Editing a minibinder against a Nocardia SRPBCC protein

The target is an SRPBCC family protein from Nocardia, and the binder is a 64-residue minibinder with two helices.

Target sequence: MSHPRISRPLEISDSVVIAVDPPTAYEHVSDVTQMGRWSPENTGAVLSGSAREVRPGTRFVGSNVRRGFRWHTECVVTVADPGSRFAFAVRKFGIGRPVLPVAVATWEYRFAPVEGGTLVTEIWRDDRVRWPDPVTAVFDRLATGQPGFARYQRGNIRRTLERLKTELEAEVGRA

Starting binder: GEYTKEELKYELKAILDAADFIRKDLDDDSEDYEELLQVLNFFLEVYLEEVKKFEKQKKRKKKQ

Here is the predicted structure of the unmutated complex.
Amino acid sequence: MSHPRISRPLEISDSVVIAVDPPTAYEHVSDVTQMGRWSPENTGAVLSGSAREVRPGTRFVGSNVRRGFRWHTECVVTVADPGSRFAFAVRKFGIGRPVLPVAVATWEYRFAPVEGGTLVTEIWRDDRVRWPDPVTAVFDRLATGQPGFARYQRGNIRRTLERLKTELEAEVGRA
Amino acid sequence: GEYTKEELKYELKAILDAADFIRKDLDDDSEDYEELLQVLNFFLEVYLEEVKKFEKQKKRKKKQ
């Protein structure tokens, strides 16, 4: 089987040190219903079906806004290792409802104890490895208005990590 | 951030070129082919929403 050539970055990551311990950082990040507090695009998330707990296999629907364009994603949690790793995969998306079943992206957070707190790493992976470049180029322009989704996500990752640091450190300071 | 008329024309052409690329370069009974056709349908949904926004903006400017 022939794969299209892939010229775009398939993985982008960044990190920040947050002055809380790893279980605290994990608990906030893994609560997907609170994602809008630090994501520049997410406006809320709802656990799907009867789910009450976040574990591998848990599905949730995220609501997102970019440049006034709204879309919804259905995601599945793939890793939920308290204090260590949290990951989910975007597997459906669409306008109004997430009806298009495509493997678009995987998001992962890693938590490592360091001097001063926790090193939190956010990783975005482009799962569209079977898409020809012309198709991904159209998707990226429609979704972001910019060349390349990876470049756009680098800014989003930095903003997310900065907001997460601010929010979590403020909570600890109040306690 | 809304699309201009020229950006809308560009995106429509790009969607059609992507469809032609898929038709020429992929086996039409593969899982990849079916997935990419559904992605093209999504592109058209997004495109039409942006056309609707452009048309609303144009009507508002005429009323000024």
């Amino acid at each position: 089987m022939s794969h299209p050539r892939i010229s775009r970055p398939l993985e982008i990551s960044d990190s920040v040190v947050i002055a809380v311990d790893p279980p605290t950082a994990y608990e906030h990040v893994s609560d997907v219903t609170q994602m809008g507090r630090w994501s520049p695009e997410n406006t809320g998330a709802v656990l799907s079906g009867s789910a009450r707990e976040v574990r591998p296999g848990t599905r949730f629907v995220g609501s997102n806004v970019r440049r006034g364009f709204r879309w919804h994603t259905e995601c599945v949690v793939t890793v939920a290792d308290p204090g260590s790793r949290f990951a989910f995969a975007v597997r459906k998306f669409g306008i109004g409802r997430p009806v298009l079943p495509v493997a678009v992206a995987t998001w992962e957070y890693r938590f490592a104890p360091v001097e001063g707190g926790t090193l939190v790493t956010e990783i975005w992976r482009d799962d569209r490895v079977r898409w020809p470049d012309p198709v991904t180029a159209v998707f990226d322009r429609l979704a972001t208005g910019q060349p390349g989704f990876a470049r756009y996500q680098r800014g989003n990752i930095r903003r997310t990590l900065e907001r997460l640091k601010t929010e979590l450190e403020a909570e600890v300071g109040r306690a | 951030g809304e699309y201009t008329k020229e950006e809308l024309k560009y995106e429509l052409k790009a969607i059609l070129d992507a469809a032609d690329f898929i038709r020429k370069d992929l086996d039409d009974d593969s899982e990849d082919y079916e997935e990419l056709l559904q992605v093209l349908n999504f592109f058209l949904e997004v495109y039409l929403e942006e056309v609707k926004k452009f048309e609303k903006q144009k009507k508002r400017k005429k009323k000024q």

The target's site includes a helical stretch (P134, V135, V138, F139, R141, L142), strand residues (F69, W71, F93, I95, L100) and nearby loops (R67, V102, R130, W131, P132). Throughout, residues numbered 64 or below are the binder's, and higher numbers are the target's.

All structures and binding outcomes here are computed predictions, not measurements. Each variant is compared with the parent sequence, meaning the best design so far.

1. What does E35->R do to predicted binding? Result: It impairs it. The edit reverses a charge on helix 2. Neither the starting binder nor this variant can be placed reliably on the target, so there are no contacts to explain the drop. The edit is discarded.

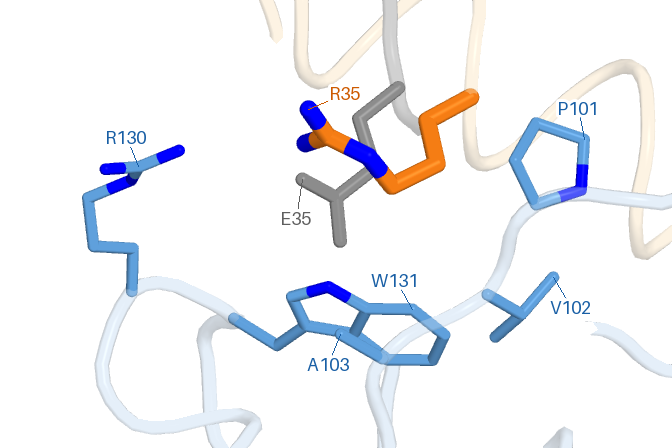
E35->R near target residues V102, R130 and W131, with the old side chain in gray, the new one in orange and the target's residues in blue. These views use one predicted model apiece and draw its polar contacts as dashes; the discussion ignores those that don't recur across predictions.

2. How does E11->V + A18->I + E35->F + V39->F affect binding strength? Result: Predicted strength decreases. Across the two helices, two acidic residues become hydrophobic and two small side chains grow. The binder's placement remains uncertain, and no single edit can be blamed. All four are dropped.

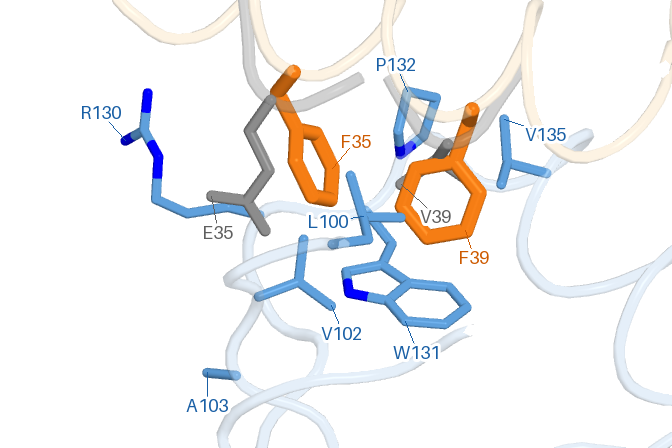
E35->F and V39->F, with target residues including L100, V102, W131 and V135.

3. Does A14->V make the binder hold the target better? Result: No, it is predicted to bind worse. Valine branches close to the backbone and generally suits a helix less well than alanine, which might matter here in helix 1. Without a dependable model of the complex, that is only a guess. A14 stays.

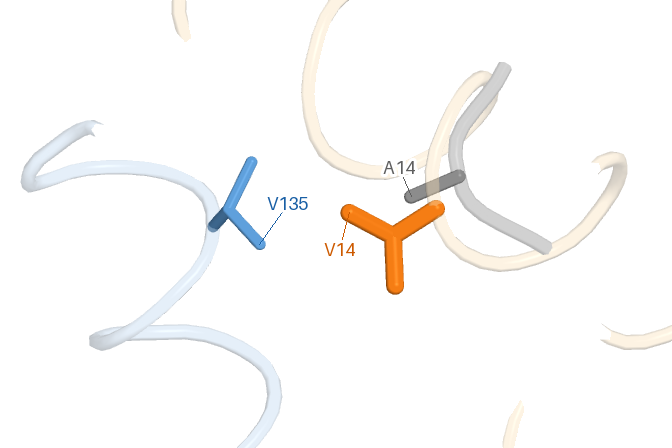
A14->V near target residue V135, with the old binder laid onto the new pose.

4. Is binding increased, decreased or unchanged by Y10->E + E11->W + F21->V + L36->W? Result: Decreased, in the prediction. Helix 1 loses two aromatic residues and gains another, while helix 2 takes on a bulky tryptophan. No trustworthy binding arrangement emerges, so the cause is unresolved. The starting binder remains the parent sequence.

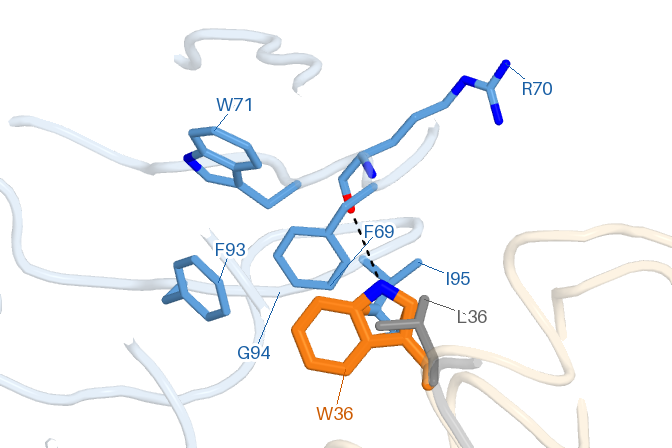
L36->W near target residues F69, W71, F93 and I95, with the old binder laid onto the new pose.

5. What does V39->E do to binding? Result: It impairs predicted binding. A small hydrophobic side chain on helix 2 becomes charged. Burying that charge against a nonpolar surface would be costly, but the binder's position is too uncertain to show that this happens. V39 is kept.

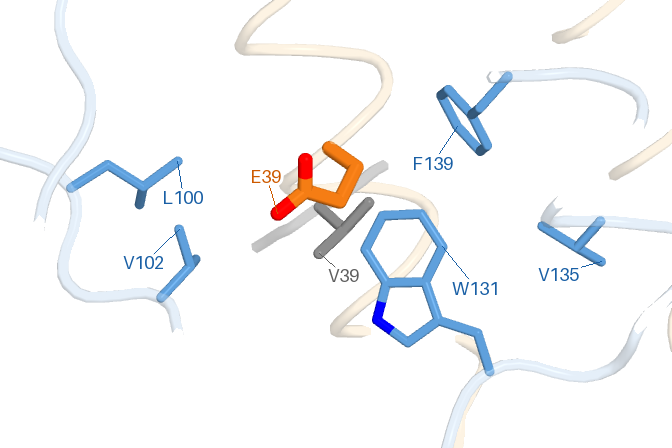
V39->E with target residues L100, V102, W131, V135 and F139.

6. What is the impact of E50->Y on binding strength? Result: Predicted strength increases greatly. The binder now has a well-defined position, with Y50 on helix 2 lying against the target's R67, F69 and L142 and hydrogen bonding to the backbone of L142. An uncharged ring plausibly suits this patch better than a carboxylate, since it can cover both the hydrophobic residues and the carbon stem of the arginine. This variant becomes the parent sequence.

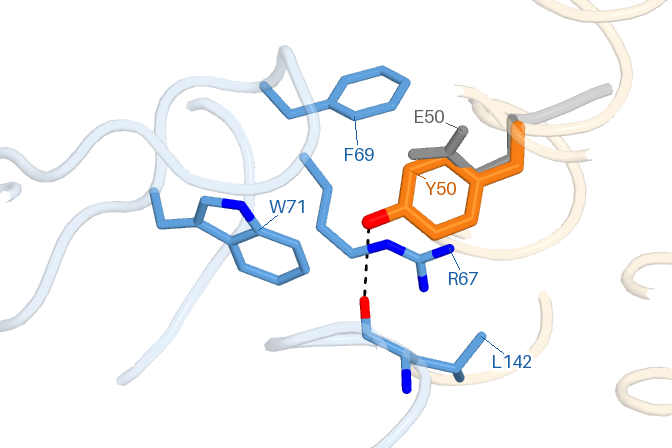
E50->Y with target residues R67, F69, W71 and L142.

7. Does Y50->L improve binding? Result: No, predicted binding stays about the same. Leucine still touches F69 but gives up R67, L142 and the hydrogen bond. Elsewhere, the binder's E7 loses its salt bridge to R67, while F42 gains contact with the target's W71 and V46 with F69. Those gains may offset the losses, or position 50 may mainly need a sizeable uncharged side chain against F69. The parent sequence keeps Y50.

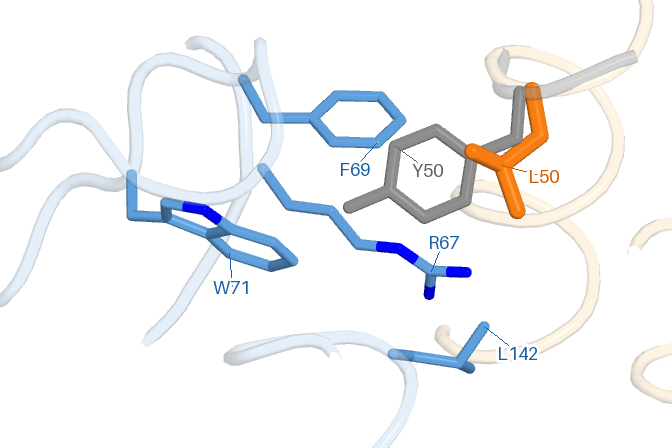
Y50->L with target residues R67, F69, W71 and L142.

8. Does Y47->W leave binding increased, decreased or unchanged? Result: Increased, according to the model. Neither ring makes lasting contact with the target from this helix 2 position. The one new contact is elsewhere, between the binder's Y3 and the target's F69. The larger ring may adjust how the binder's own parts fit together, though the contacts do not establish that. W47 joins the parent sequence.

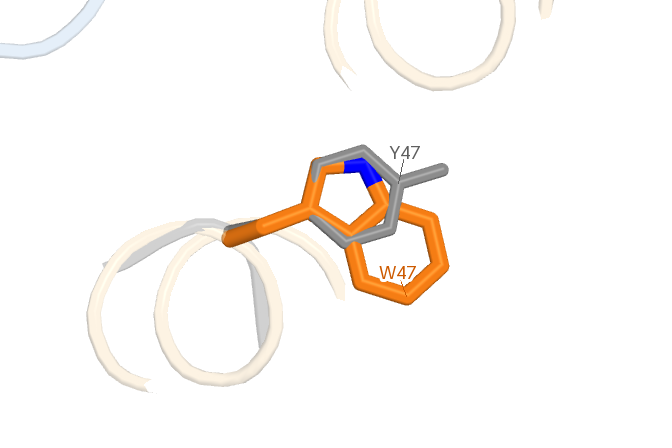
Y47->W, with no target residue close enough to be drawn.

9. What does E11->I do to binding? Result: It severely impairs predicted binding. E11 on helix 1 forms a salt bridge with R67 and rests against L142. Isoleucine touches R141 and L142 but cannot pair with a charge. The binder's A14 and I15 gain contact with V138, Y10 loses R141, F43 loses V135, and Y3 shifts its hydrogen bond from the backbone of R67 to that of L142. The added hydrophobic contact apparently cannot replace an acid beside these arginines, so E11 stays.

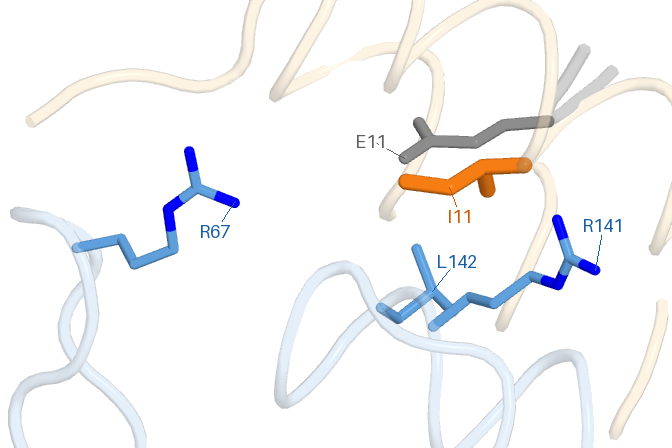
E11->I with target residues R67, R141 and L142.

10. How does G1->D affect binding strength? Result: Computed strength is essentially unaffected. Position 1 is the tip of the binder's opening loop, and neither glycine nor aspartate engages the target steadily. The new charge probably just faces water. The parent sequence is unchanged.

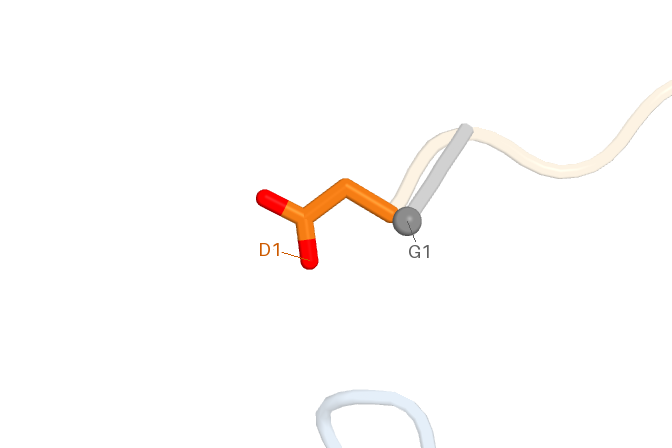
G1->D, with no target residue near enough to be drawn.

11. Does E35->A make the binder bind better? Result: No, it is predicted to bind worse. In the parent sequence, E35 leans on the target's V102 and hydrogen bonds to W131. Alanine is short, has no polar side-chain group and keeps neither interaction. Arginine also fares worse here in the starting binder, which suggests that glutamate offers something more specific than length. E35 is retained.

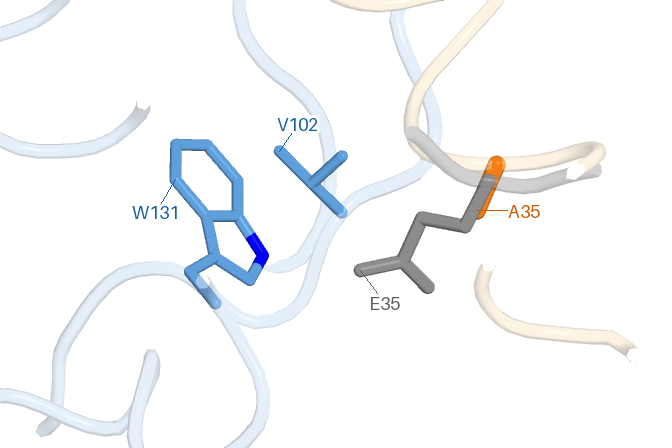
E35->A with target residues V102 and W131.

12. Is binding increased, decreased or unchanged by E7->Q? Result: About unchanged, in the prediction. In the current parent sequence, E7 on helix 1 only grazes R67, and glutamine makes no persistent contact. Removing so marginal a charge seems to cost little, in contrast to removing the salt bridge at position 11. The edit is not carried forward.

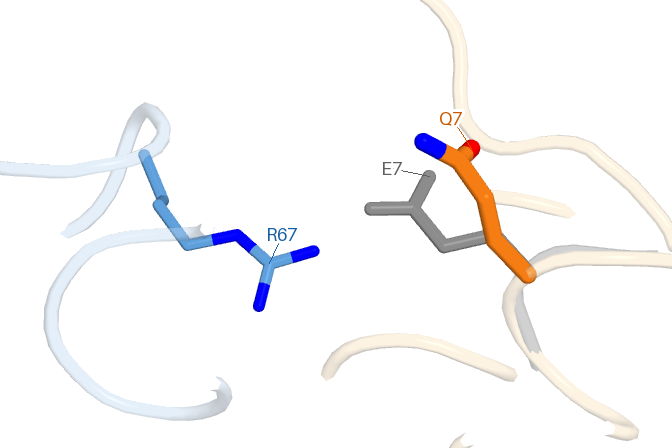
E7->Q with target residue R67.

13. What does F42->I do to binding? Result: It sharply impairs modelled binding. F42 on helix 2 lies across the target's strands at F93, G94 and L100. Isoleucine keeps F93 and L100 and reaches V102, but leaves G94. Glycine exposes the strand's backbone, which a flat ring probably covers better than a branched side chain can. Farther off, Y3 loses its hold on R67 and F69, and E35 its hydrogen bond to W131. New contacts from I15 to L142, E35 to the A103 backbone and Y50 to R67 evidently fail to compensate. F42 stays.

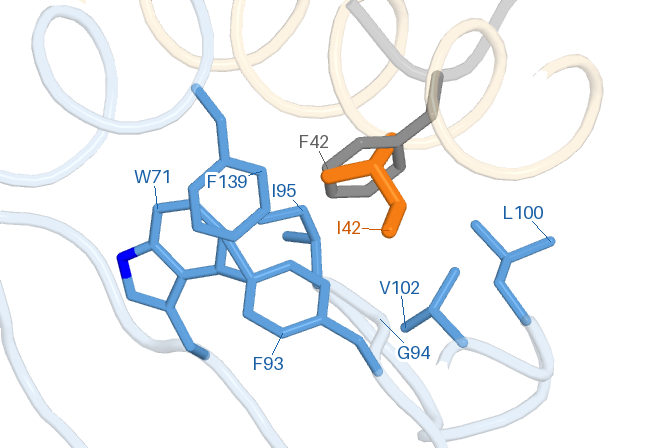
F42->I with target residues including W71, F93, G94, L100 and V102.

14. What is the impact of A14->M on binding strength? Result: Predicted strength increases. Alanine only brushes V138, whereas methionine reaches from helix 1 to A137, V138 and R141 on the target's helix. E11 also gains a salt bridge with R141, and F42 a contact with V99. Since valine fares worse here in the starting binder, the benefit likely comes from a long, flexible side chain more than from hydrophobicity alone. M14 enters the parent sequence.

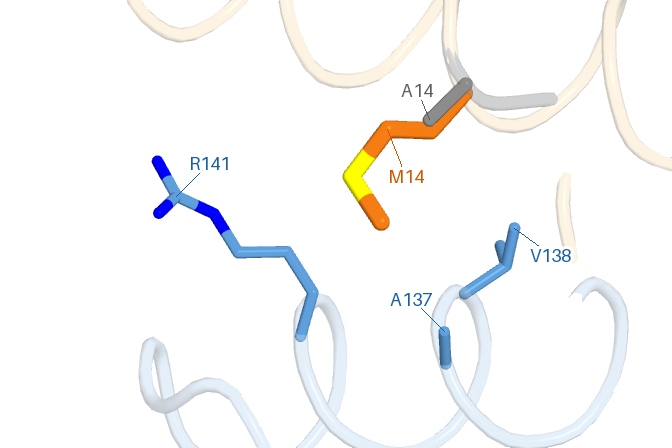
A14->M with target residues A137, V138 and R141.

15. Does G1->D + Y3->F + L26->Y + L48->K improve binding? Result: Yes, predicted binding goes up. In the opening loop, D1 skims R67 and G68, while F3 keeps the contact with F69 and trades tyrosine's hydrogen bond to the R67 backbone for packing against that residue. In the loop between the helices, Y26 reaches P132, where leucine has no lasting contact. Position 48 on helix 2 stays clear of the target. Elsewhere, E7 forms a salt bridge with R67 and L40 meets V135, while I22 loses V135 and K53 its hydrogen bond to the G68 backbone. Aromatic packing at both ends of the site may help, but no edit can be singled out, and G1->D alone made little difference earlier. All four are carried forward.

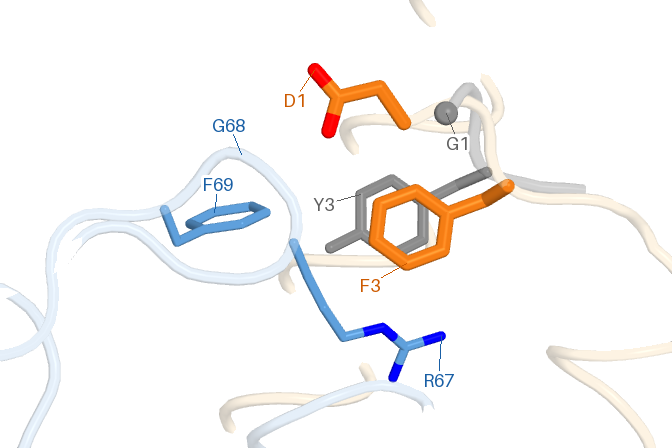
Y3->F and G1->D with target residues R67, G68 and F69.

16. Is binding increased, decreased or unchanged by E11->V + Y26->G + L36->N + K53->L? Result: Greatly decreased, in the prediction. V11 retains L142 but loses the salt bridges to R67 and R141, and G26 no longer reaches P132. On helix 2, polar N36 keeps P132 but gives up leucine's contacts with W131 and V135, while L53 touches F69 as lysine does. F3 also loses F69, and E35 loses V102 and W131, although F43 gains W131 and V46 gains L142. The missing acid is a likely contributor, given E11->I, but the four effects cannot be separated. The parent sequence stands.

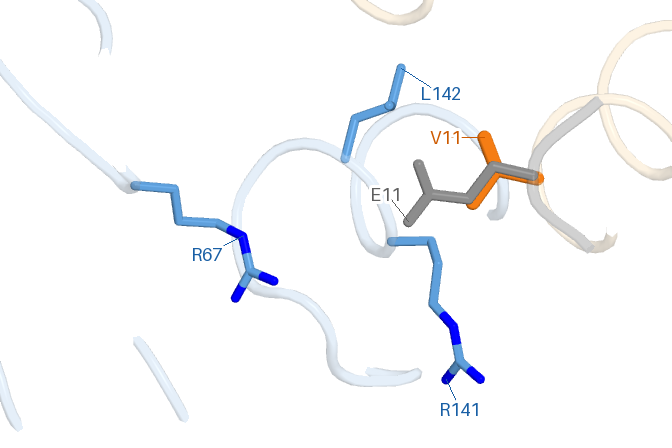
E11->V with target residues R67, R141 and L142.

The best design is variant 15, which carries G1->D + Y3->F + A14->M + L26->Y + Y47->W + L48->K + E50->Y. It is predicted to bind far better than the starting binder, and its interface is modelled with confidence.

Final binder: DEFTKEELKYELKMILDAADFIRKDYDDDSEDYEELLQVLNFFLEVWKEYVKKFEKQKKRKKKQ

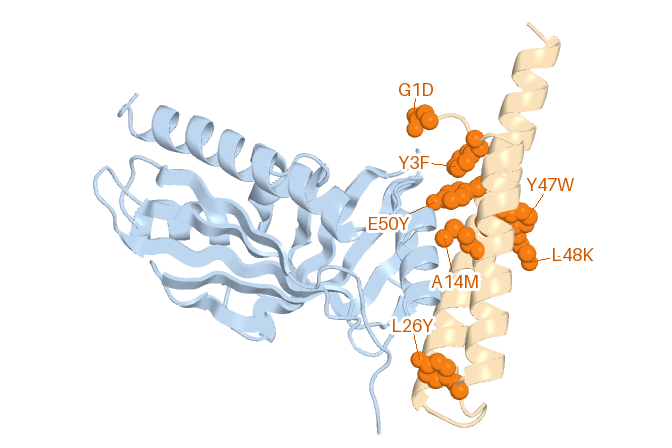
The final complex, with the target in pale blue, the binder in pale orange and the side chains that differ from the start as orange spheres.

So what does this target want? The predictions favor a hydrophobic face with acids placed beside the target's arginines. On helix 2, they favor an aromatic ring at 42 over F93 and G94, a sizeable uncharged residue such as tyrosine or leucine at 50 against F69, and glutamate at 35 next to W131. L36, V39, L40, F43 and V46 fill out the modelled face and D32 pairs with R130, though most of these are not tested individually.

On helix 1, the predictions favor glutamate at 11, pairing with R67 and R141, and a long, flexible hydrophobic residue at 14 against V138. Tryptophan at 47 appears to help indirectly, while the loop aromatics F3 and Y26 have support only as part of a group. The changes to avoid are swapping the acid at 11 for a hydrophobic residue, replacing the ring at 42 with a branched side chain, shortening or reversing the charge of E35, and placing glutamate at 39 or 50.